# Nanobody mutations at the surface of a LysR family regulator

The target was a LysR family transcriptional regulator from Pseudomonadota, possibly a single domain of the protein. Its site consisted of helical surfaces and a short loop, with charged side chains surrounding small hydrophobic patches.

Target sequence: MLDLRRLRYFVALADELHFGRAAQRLHVAQPPLTRQIGLLEAELEFPLFQRTSRTVQLTTAGRRFLPFARAIVDDCVRAEDYARKLARGTAGS

Starting nanobody (VHH) sequence: EVQLVESGGGLVQTGDSLRLSCAASGSNLILYNVAWFRQAPGKQRELVARVTDDGSLEYADFAKVRFTISRDTAKQTVYLQMSSLRPEDTAVYYCAVDRQYGSYWGQGTQVTVSS

Computed backbone of the complex, before any changes:
Amino acid sequence: MLDLRRLRYFVALADELHFGRAAQRLHVAQPPLTRQIGLLEAELEFPLFQRTSRTVQLTTAGRRFLPFARAIVDDCVRAEDYARKLARGTAGS
Amino acid sequence: EVQLVESGGGLVQTGDSLRLSCAASGSNLILYNVAWFRQAPGKQRELVARVTDDGSLEYADFAKVRFTISRDTAKQTVYLQMSSLRPEDTAVYYCAVDRQYGSYWGQGTQVTVSS
Repeated sequence: MLDLRRLRYFVALADELHFGRAAQRLHVAQPPLTRQIGLLEAELEFPLFQRTSRTVQLTTAGRRFLPFARAIVDDCVRAEDYARKLARGTAGS
Repeated sequence: EVQLVESGGGLVQTGDSLRLSCAASGSNLILYNVAWFRQAPGKQRELVARVTDDGSLEYADFAKVRFTISRDTAKQTVYLQMSSLRPEDTAVYYCAVDRQYGSYWGQGTQVTVSS
């Protein structure tokens, strides 16, 4: 259902509020960033961002969703670190 | 915290090939989006190539024909295969990754191409 890449991209764009800066931080080109945000919004069935000719801003729904997205990303990193610890603890031969 | 290690640099001749590697120190860390940059003496750091976690690729114009970026997902290692090397490719090559809330950079590996 939720895609971790799309959540990471959402959090980066929410932090930067600028597509170019978010893309640079993520080491991706801007078109794939834009596409992944659009796919996330389509999956959620509400917009996360609104933009004028000059600005990108979170919608009310985007602001409310952001803490959940951050928590999922944070838990994924924590799970990866723990899994690495388990692998080293069981990596005998 | 997260430390990237580049390897595979060295001194080579014009026309030679070289393969650079990038991995996190320690095993099992997932590298999401990965980019190679280079910095020649007196020049600004420039993008060489990048690979996203979905496998999409992008190359700088100077690299499109002669360089290939690839990812070994099982090893979480990213490679830069450089062929037909020229003296102007002489630079320190850096690996940078997206992981969590920022980008992380390696210390770089020197590539020197003699004429």

Numbering is sequential along each chain rather than by an antibody scheme, and residues belong to the binder unless assigned to the target. All structures and binding outcomes here were computed, not measured.

At the start, CDR1 stretched from the target's Arg8 and Tyr9 to its Glu80 and Arg84. CDR2 faced target Arg5 and the loop holding His27, while CDR3 reached target Val11, Asp74 and Asp81. Each variant was built on, and compared with, the best design so far, called the working design.

## Asp98Gly + Gln100Ala + Tyr101Arg

In CDR3, Asp98 formed a salt bridge with target Arg8. Gln100 and Tyr101 both hydrogen-bonded to target Asp74, and the tyrosine also lay against target Val11.

Together, the mutations made predicted binding stronger and were kept. Arg101 paired with target Asp74, despite the like charge of target Arg70 nearby. Ala100 settled against target Arg8 and Val11, its backbone bonding to target Arg25, while Gly98 made little contact. Smaller side chains may have let the loop sit closer, although no mutation could be credited individually.

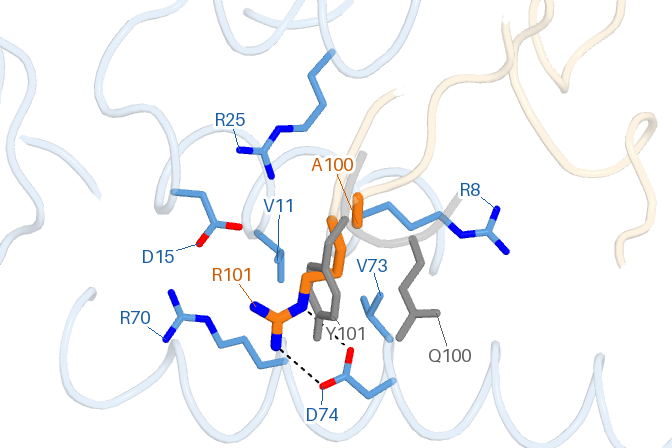
Tyr101Arg and Gln100Ala near target Arg8, Val11, Arg25 and Asp74, with old side chains gray, new ones orange and target residues blue. Each close-up shows one of several predicted models, with close polar atoms joined by dashes; the text follows the consensus of the predictions, so the two can differ.

## Tyr32Ser

Tyr32 in CDR1 rested against target Arg8 and hydrogen-bonded to target Glu80.

With serine there, recognition was predicted to deteriorate, so tyrosine stayed. Ser32 found no steady partner, and neighboring Asn33 lost its bond to target Tyr9. Serine retains a hydroxyl but was probably too short to do the ring's job.

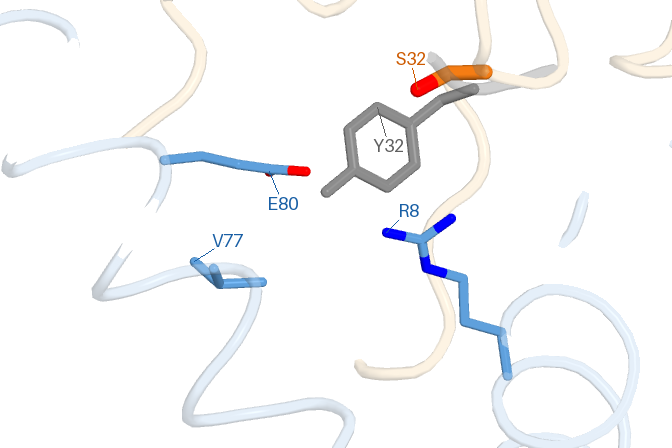
Tyr32Ser beside target Arg8, Val77 and Glu80.

## Asn33Val + Asp53Gln + Ala100Glu

Asn33 in CDR1 hydrogen-bonded to target Tyr9 and the backbone of target Leu26. Asp53 in CDR2 paired with target Arg5, and Ala100 sat against target Arg8 and Val11.

This combination greatly weakened modelled binding and was dropped. No reliable binding arrangement emerged. Lost polar partners, or a charged side chain crowded into alanine's space, could have contributed.

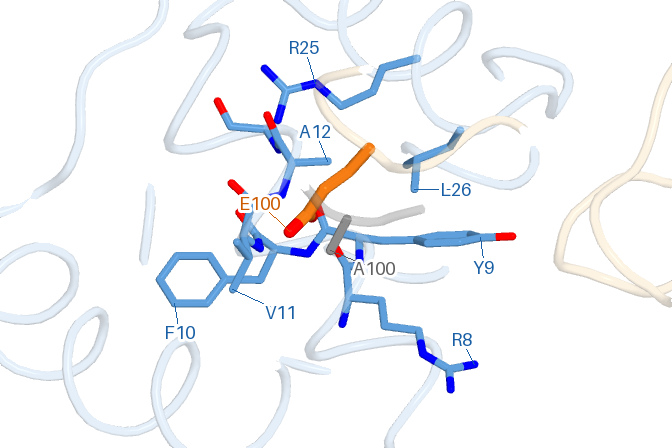
Ala100Glu overlaid on the earlier design's pose, near target Arg8, Val11, Ala12 and Leu26.

## Asn33Lys + Ser103Asp

Besides making its hydrogen bonds, Asn33 touched target His27. Ser103 in CDR3 bonded to that histidine and leaned on target Arg25.

The pair made predicted binding far weaker and was not kept. The nanobody could not be placed with confidence. Both mutations put charge where short, neutral side chains had made hydrogen bonds, which may have disrupted the fit.

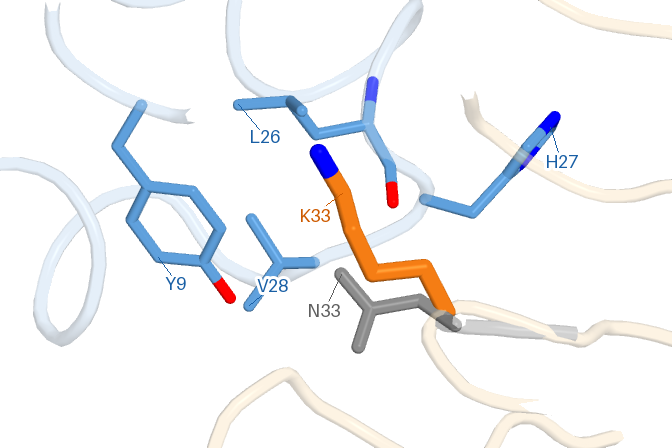
Asn33Lys overlaid on the earlier design's pose, near target Tyr9, Leu26, His27 and Val28.

## Tyr32Lys + Gly102Phe + Ser103Ala

Tyr32 spanned target Arg8 and Glu80. In CDR3, Gly102 only grazed target Arg25, while Ser103 bonded to target His27.

With these mutations, recognition was expected to deteriorate sharply, and the working design stood. The new contacts were uncertain. Removing the tyrosine ring and serine hydroxyl, or adding bulk at 102, might each have mattered.

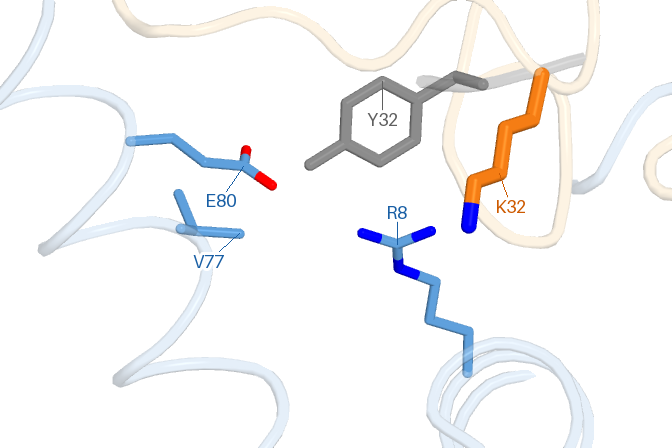
Tyr32Lys superimposed on the earlier design's pose, with target Arg8, Val77 and Glu80.

## Ser27Thr

Ser27 in CDR1 lay at the edge of the interface, just brushing target Arg84.

Threonine here strengthened predicted binding and entered the working design. Its own contact remained marginal, although Tyr32 now also pressed against target Glu80. The branched side chain may have steadied CDR1, but its direct contacts did not explain the gain.

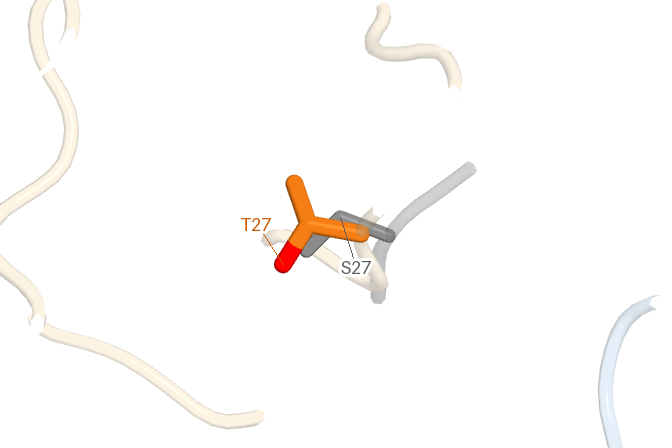
Ser27Thr, with no target residue close enough to be drawn.

## Asp53Tyr + Ala96Ser + Val97Tyr

Asp53 formed a salt bridge with target Arg5. At the base of CDR3, Ala96 lay against target His27, which Val97 scarcely reached.

These mutations made computed binding much weaker and were discarded. No dependable complex was obtained. Losing the acid opposite an arginine was one plausible cause, and crowding by the new rings another.

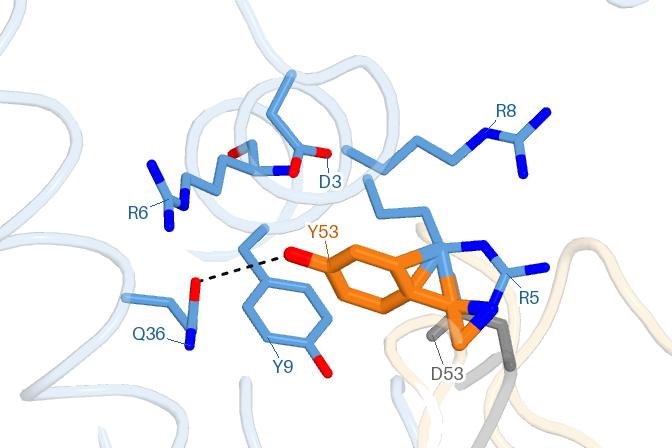
Asp53Tyr among target Arg5, Arg6, Arg8 and Tyr9.

## Tyr32Asp + Asn33Ile + Val97Lys + Ala100Gln

Tyr32 hydrogen-bonded to target Arg8 and Glu80, and Asn33 to target Tyr9 and Leu26. Val97 skimmed target His27, and Ala100 fitted against target Arg8 and Val11.

Once all four were changed, predicted recognition deteriorated severely, and the variant was set aside. Its placement was unresolved. It had removed the hydrogen-bonding side chains of Tyr32 and Asn33, and Asp32 may also have repelled target Glu80.

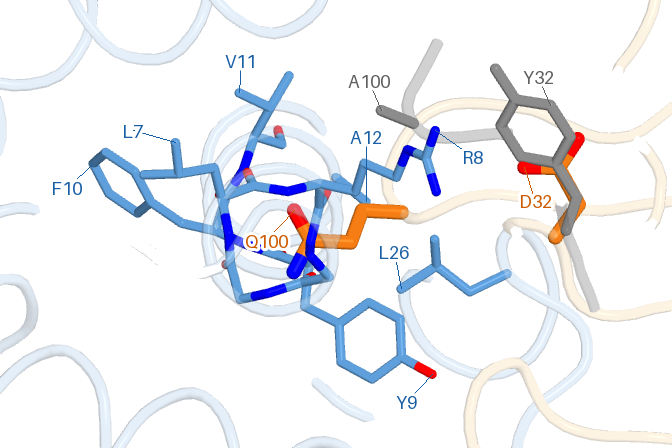
Ala100Gln and Tyr32Asp overlaid on the earlier design's pose, near target Arg5, Arg8, Tyr9 and Val11.

## Asn33Val

Asn33, changed alone this time, linked target Tyr9 and the backbone of target Leu26 while touching target His27.

Valine greatly weakened modelled binding and was rejected. It still touched target His27 but made neither hydrogen bond, and Tyr32 lost its bond to target Arg8. New bonds from Arg50 to the target His27 backbone and from Asp53 to target Tyr9 did not compensate. Since valine is similar in size, asparagine's amide was probably what mattered.

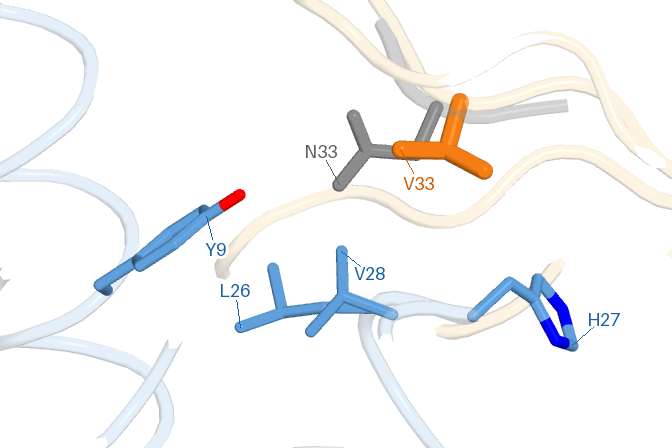
Asn33Val beside target Tyr9, Leu26, His27 and Val28.

## Asn33Leu + Arg50Val + Arg101Leu

Asn33 bonded to target Tyr9 and Leu26, Arg50 in CDR2 lay along target Val28 and Ala29, and Arg101 paired with target Asp74.

The hydrophobic replacements made predicted binding far weaker and were dropped. No trustworthy geometry resulted. Leucine could supply neither the amide's bonds nor the salt bridge, which likely contributed.

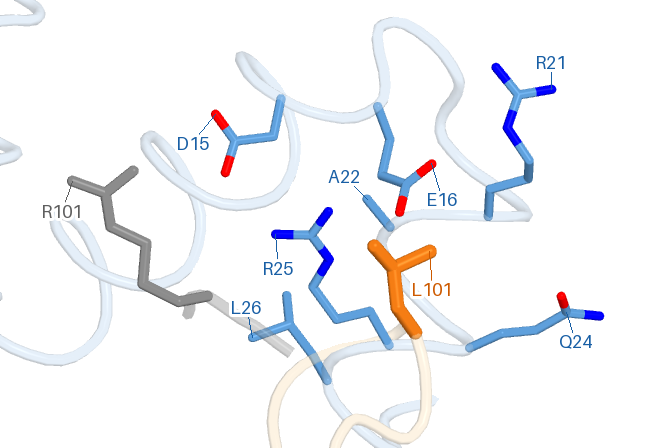
Arg101Leu superimposed on the earlier design's pose, near target Asp15, Ala22 and Arg25.

## Tyr32Leu + Thr52Ile + Arg101Asn + Gly102Pro

Tyr32 engaged target Arg8 and Glu80, and Arg101 engaged target Asp74. Thr52 in CDR2 had only a glancing contact with target Val28, as did Gly102 with target Arg25.

With this set, recognition was predicted to deteriorate greatly, leaving the working design unchanged. Contacts could not be assigned reliably. Proline may have distorted CDR3, on top of the polar interactions given up at 32 and 101.

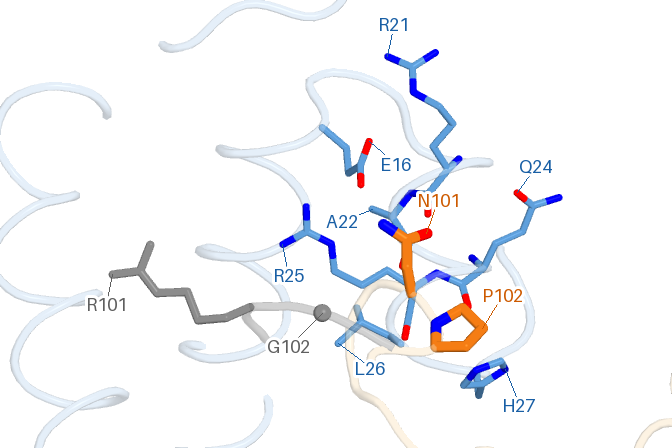
Arg101Asn and Gly102Pro overlaid on the earlier design's pose, near target Arg25, Leu26 and His27.

## Gly26Ser + Asn28Phe

In CDR1, Gly26 sat at the fringe of target Asp81 and Arg84, and Asn28 hardly reached that arginine.

The pair strengthened predicted binding and was carried forward. Phe28 lay across target Glu80, Ala83 and Arg84, whereas Ser26 remained peripheral. The backbones of Ala24 and Ser25 gained hydrogen bonds to target Arg84 and Arg88, respectively. A ring can cover an alanine and the aliphatic stems of charged residues, a plausible benefit here, though neither mutation was tested alone.

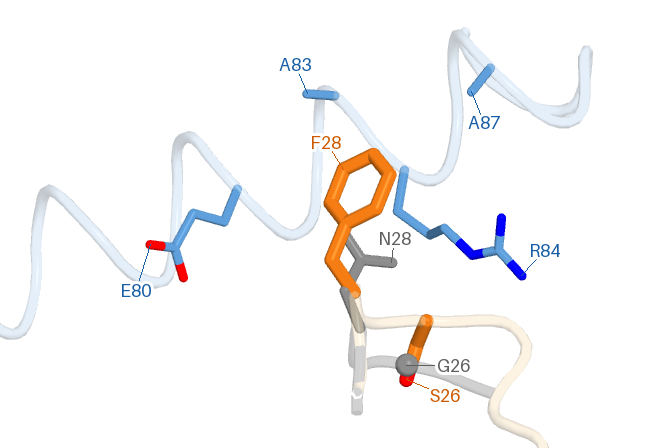
Asn28Phe and Gly26Ser beside target Glu80, Ala83, Arg84 and Ala87.

## Ala35Leu + Asp53Gln + Gly98Asp + Arg99Ser

Ala35 in CDR1 touched target His27, and Gly98 lightly skirted target residues 25 to 27. Asp53 and Arg99 formed salt bridges with target Arg5 and Asp81, respectively.

The mutations made computed binding much weaker and were not retained. No clear binding mode remained. Removing both charge pairs, or adding bulk near target His27, could have been responsible.

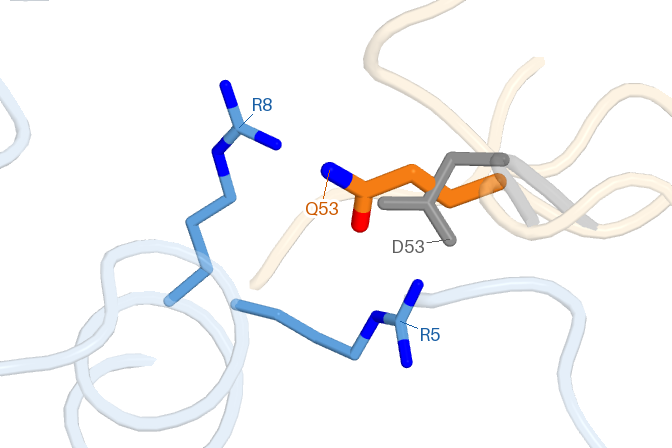
Asp53Gln superimposed on the earlier design's pose, with target Arg5 and Arg8.

## Gly98Tyr + Arg101Pro

Gly98 made faint contact with target residues 25 to 27, while Arg101 paired with target Asp74.

With both replaced, expected recognition deteriorated sharply, and the variant was dropped. Its position on the target was uncertain. A large ring and a rigid proline may have reshaped CDR3, and proline could not maintain the salt bridge.

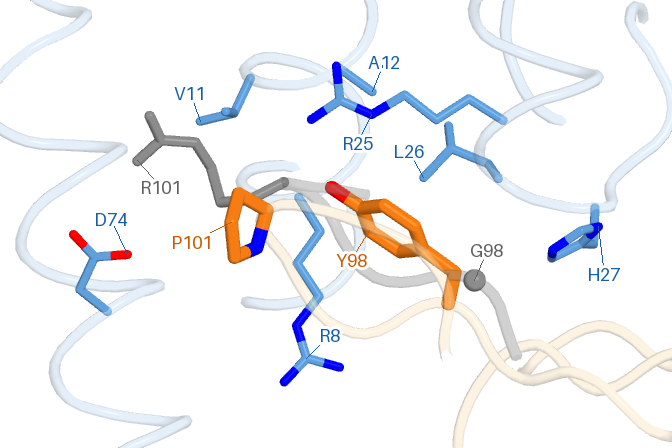
Gly98Tyr and Arg101Pro near target Arg8, Arg25, His27 and Asp74.

## Gly102Lys

Gly102 in CDR3 had only a passing contact with target Arg25.

Lysine left predicted binding about as it was, so the working design kept glycine. Lys102 engaged that arginine no more closely, suggesting that its flexible side chain pointed into solvent.

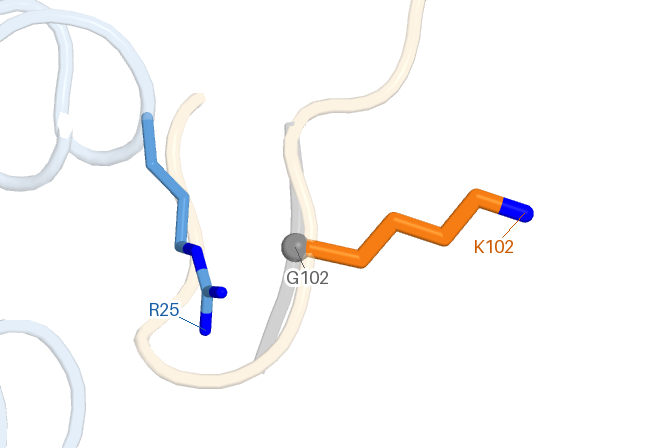
Gly102Lys beside target Arg25.

## Ser26Gly + Val97Leu + Arg99Gln + Gly102Lys

Arg99 in CDR3 formed a salt bridge with target Asp81. The others were peripheral: Ser26 near target Asp81 and Arg84, Val97 near target His27, and Gly102 near target Arg25.

The combination made predicted binding stronger and became the working design. Gln99 rested on target Val77 in place of the salt bridge, and the other three stayed marginal. Thr27 gained a hydrogen bond to target Glu80 and the Glu1 backbone gained one to target Asp81, while Ser25 lost its bond to target Arg88. A small resettling along this helix may have helped, but the individual contributions were not separated.

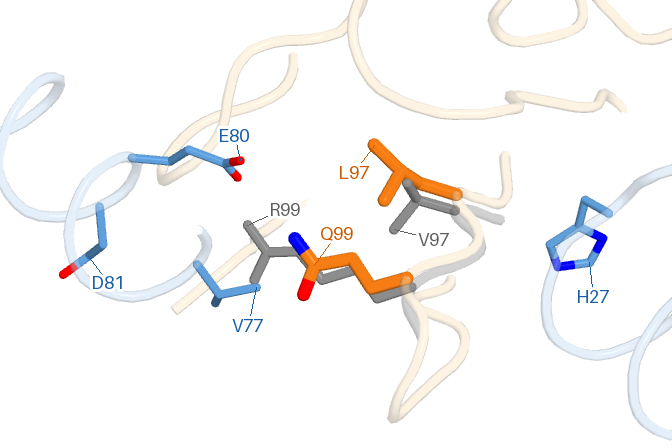
Arg99Gln and Val97Leu with target His27, Val77, Glu80 and Asp81.

## Gly98Thr

Gly98 ran past target Arg25, Leu26 and His27 with minimal contact.

With threonine there, recognition was predicted to deteriorate greatly, and glycine stayed. No convincing complex was found. Aspartate had been accommodated in the starting loop, but the remodelled CDR3 may have needed glycine's backbone freedom or lacked room for a branched side chain.

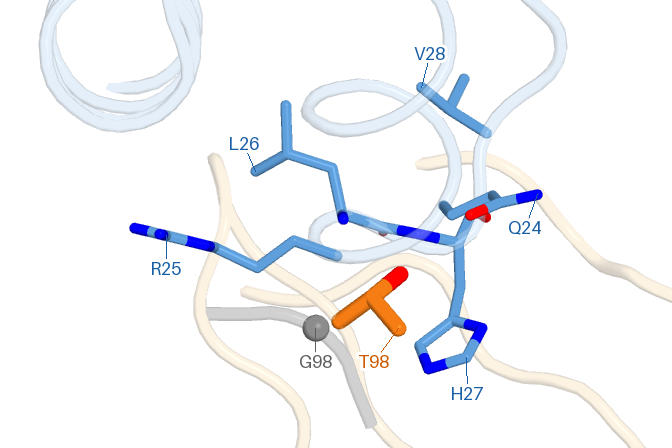
Gly98Thr overlaid on the earlier design's pose, near target Arg25, Leu26 and His27.

## Phe28Gln + Tyr32Lys

Phe28 covered target Glu80, Ala83 and Arg84. Tyr32 lay against target Arg8 and Glu80, hydrogen-bonding to the latter.

Replacing both rings greatly weakened modelled binding, and the variant was rejected. Lys32 formed a salt bridge with target Glu80, but Gln28 merely brushed target Arg84, and Glu1, Ala24 and Thr27 lost hydrogen bonds. The new charge pair apparently could not make up for the lost aromatic packing.

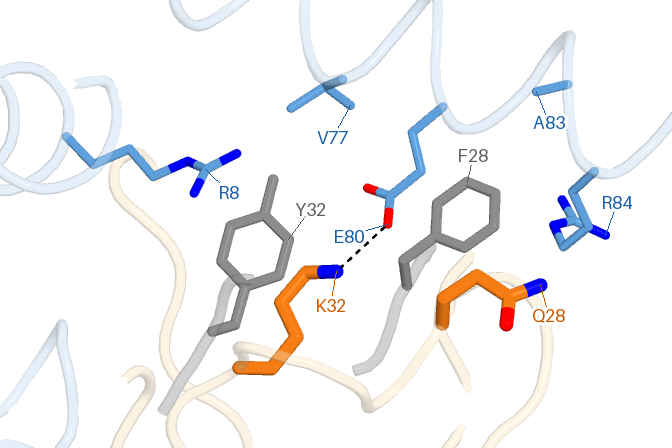
Tyr32Lys and Phe28Gln near target Arg8, Glu80, Ala83 and Arg84.

## The final design and what the predictions favored

The best design came from Ser26Gly + Val97Leu + Arg99Gln + Gly102Lys. It was predicted to bind far better than the starting nanobody, with a confidently modelled interface. Its net changes were Ser27Thr + Asn28Phe + Val97Leu + Asp98Gly + Arg99Gln + Gln100Ala + Tyr101Arg + Gly102Lys.

Final sequence: EVQLVESGGGLVQTGDSLRLSCAASGTFLILYNVAWFRQAPGKQRELVARVTDDGSLEYADFAKVRFTISRDTAKQTVYLQMSSLRPEDTAVYYCALGQARKSYWGQGTQVTVSS

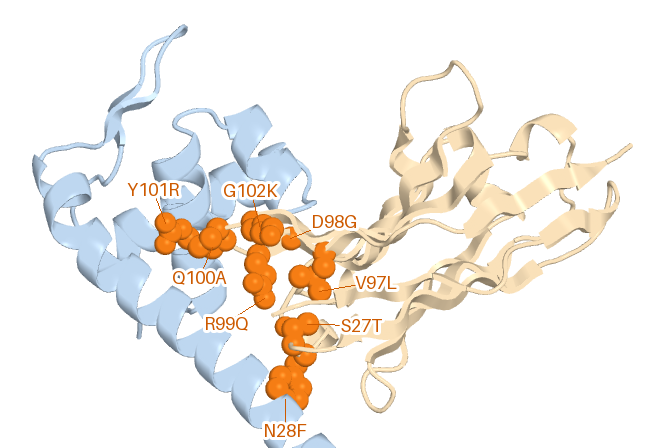
The final complex, with the target pale blue, the binder pale orange and side chains that differ from the start as orange spheres.

In CDR1, the predictions favored asparagine at 33, bonding to target Tyr9 and the target Leu26 backbone, and tyrosine at 32, spanning target Arg8 and Glu80. Threonine was preferred to serine at 27. Single mutations supported each of these, whereas support for an aromatic ring at 28, over target Ala83 and Arg84, came from paired changes.

In CDR3, they favored glycine at 98. Contacts and combined mutations also pointed to a small residue at 100 against target Val11, and to arginine at 101, which finally paired with target Asp15 and Asp74. Similarly indirect evidence supported an acid at 53 facing target Arg5 and Arg8, and serine at 103 bonding to target His27. Position 102 accepted lysine, and the salt bridge at 99 was dispensable in combination.

The changes to avoid, according to the predictions, were removing the amide at 33, trading the CDR1 rings for polar side chains, and putting a branched or bulky residue at 98, even though the glycine there made almost no contact.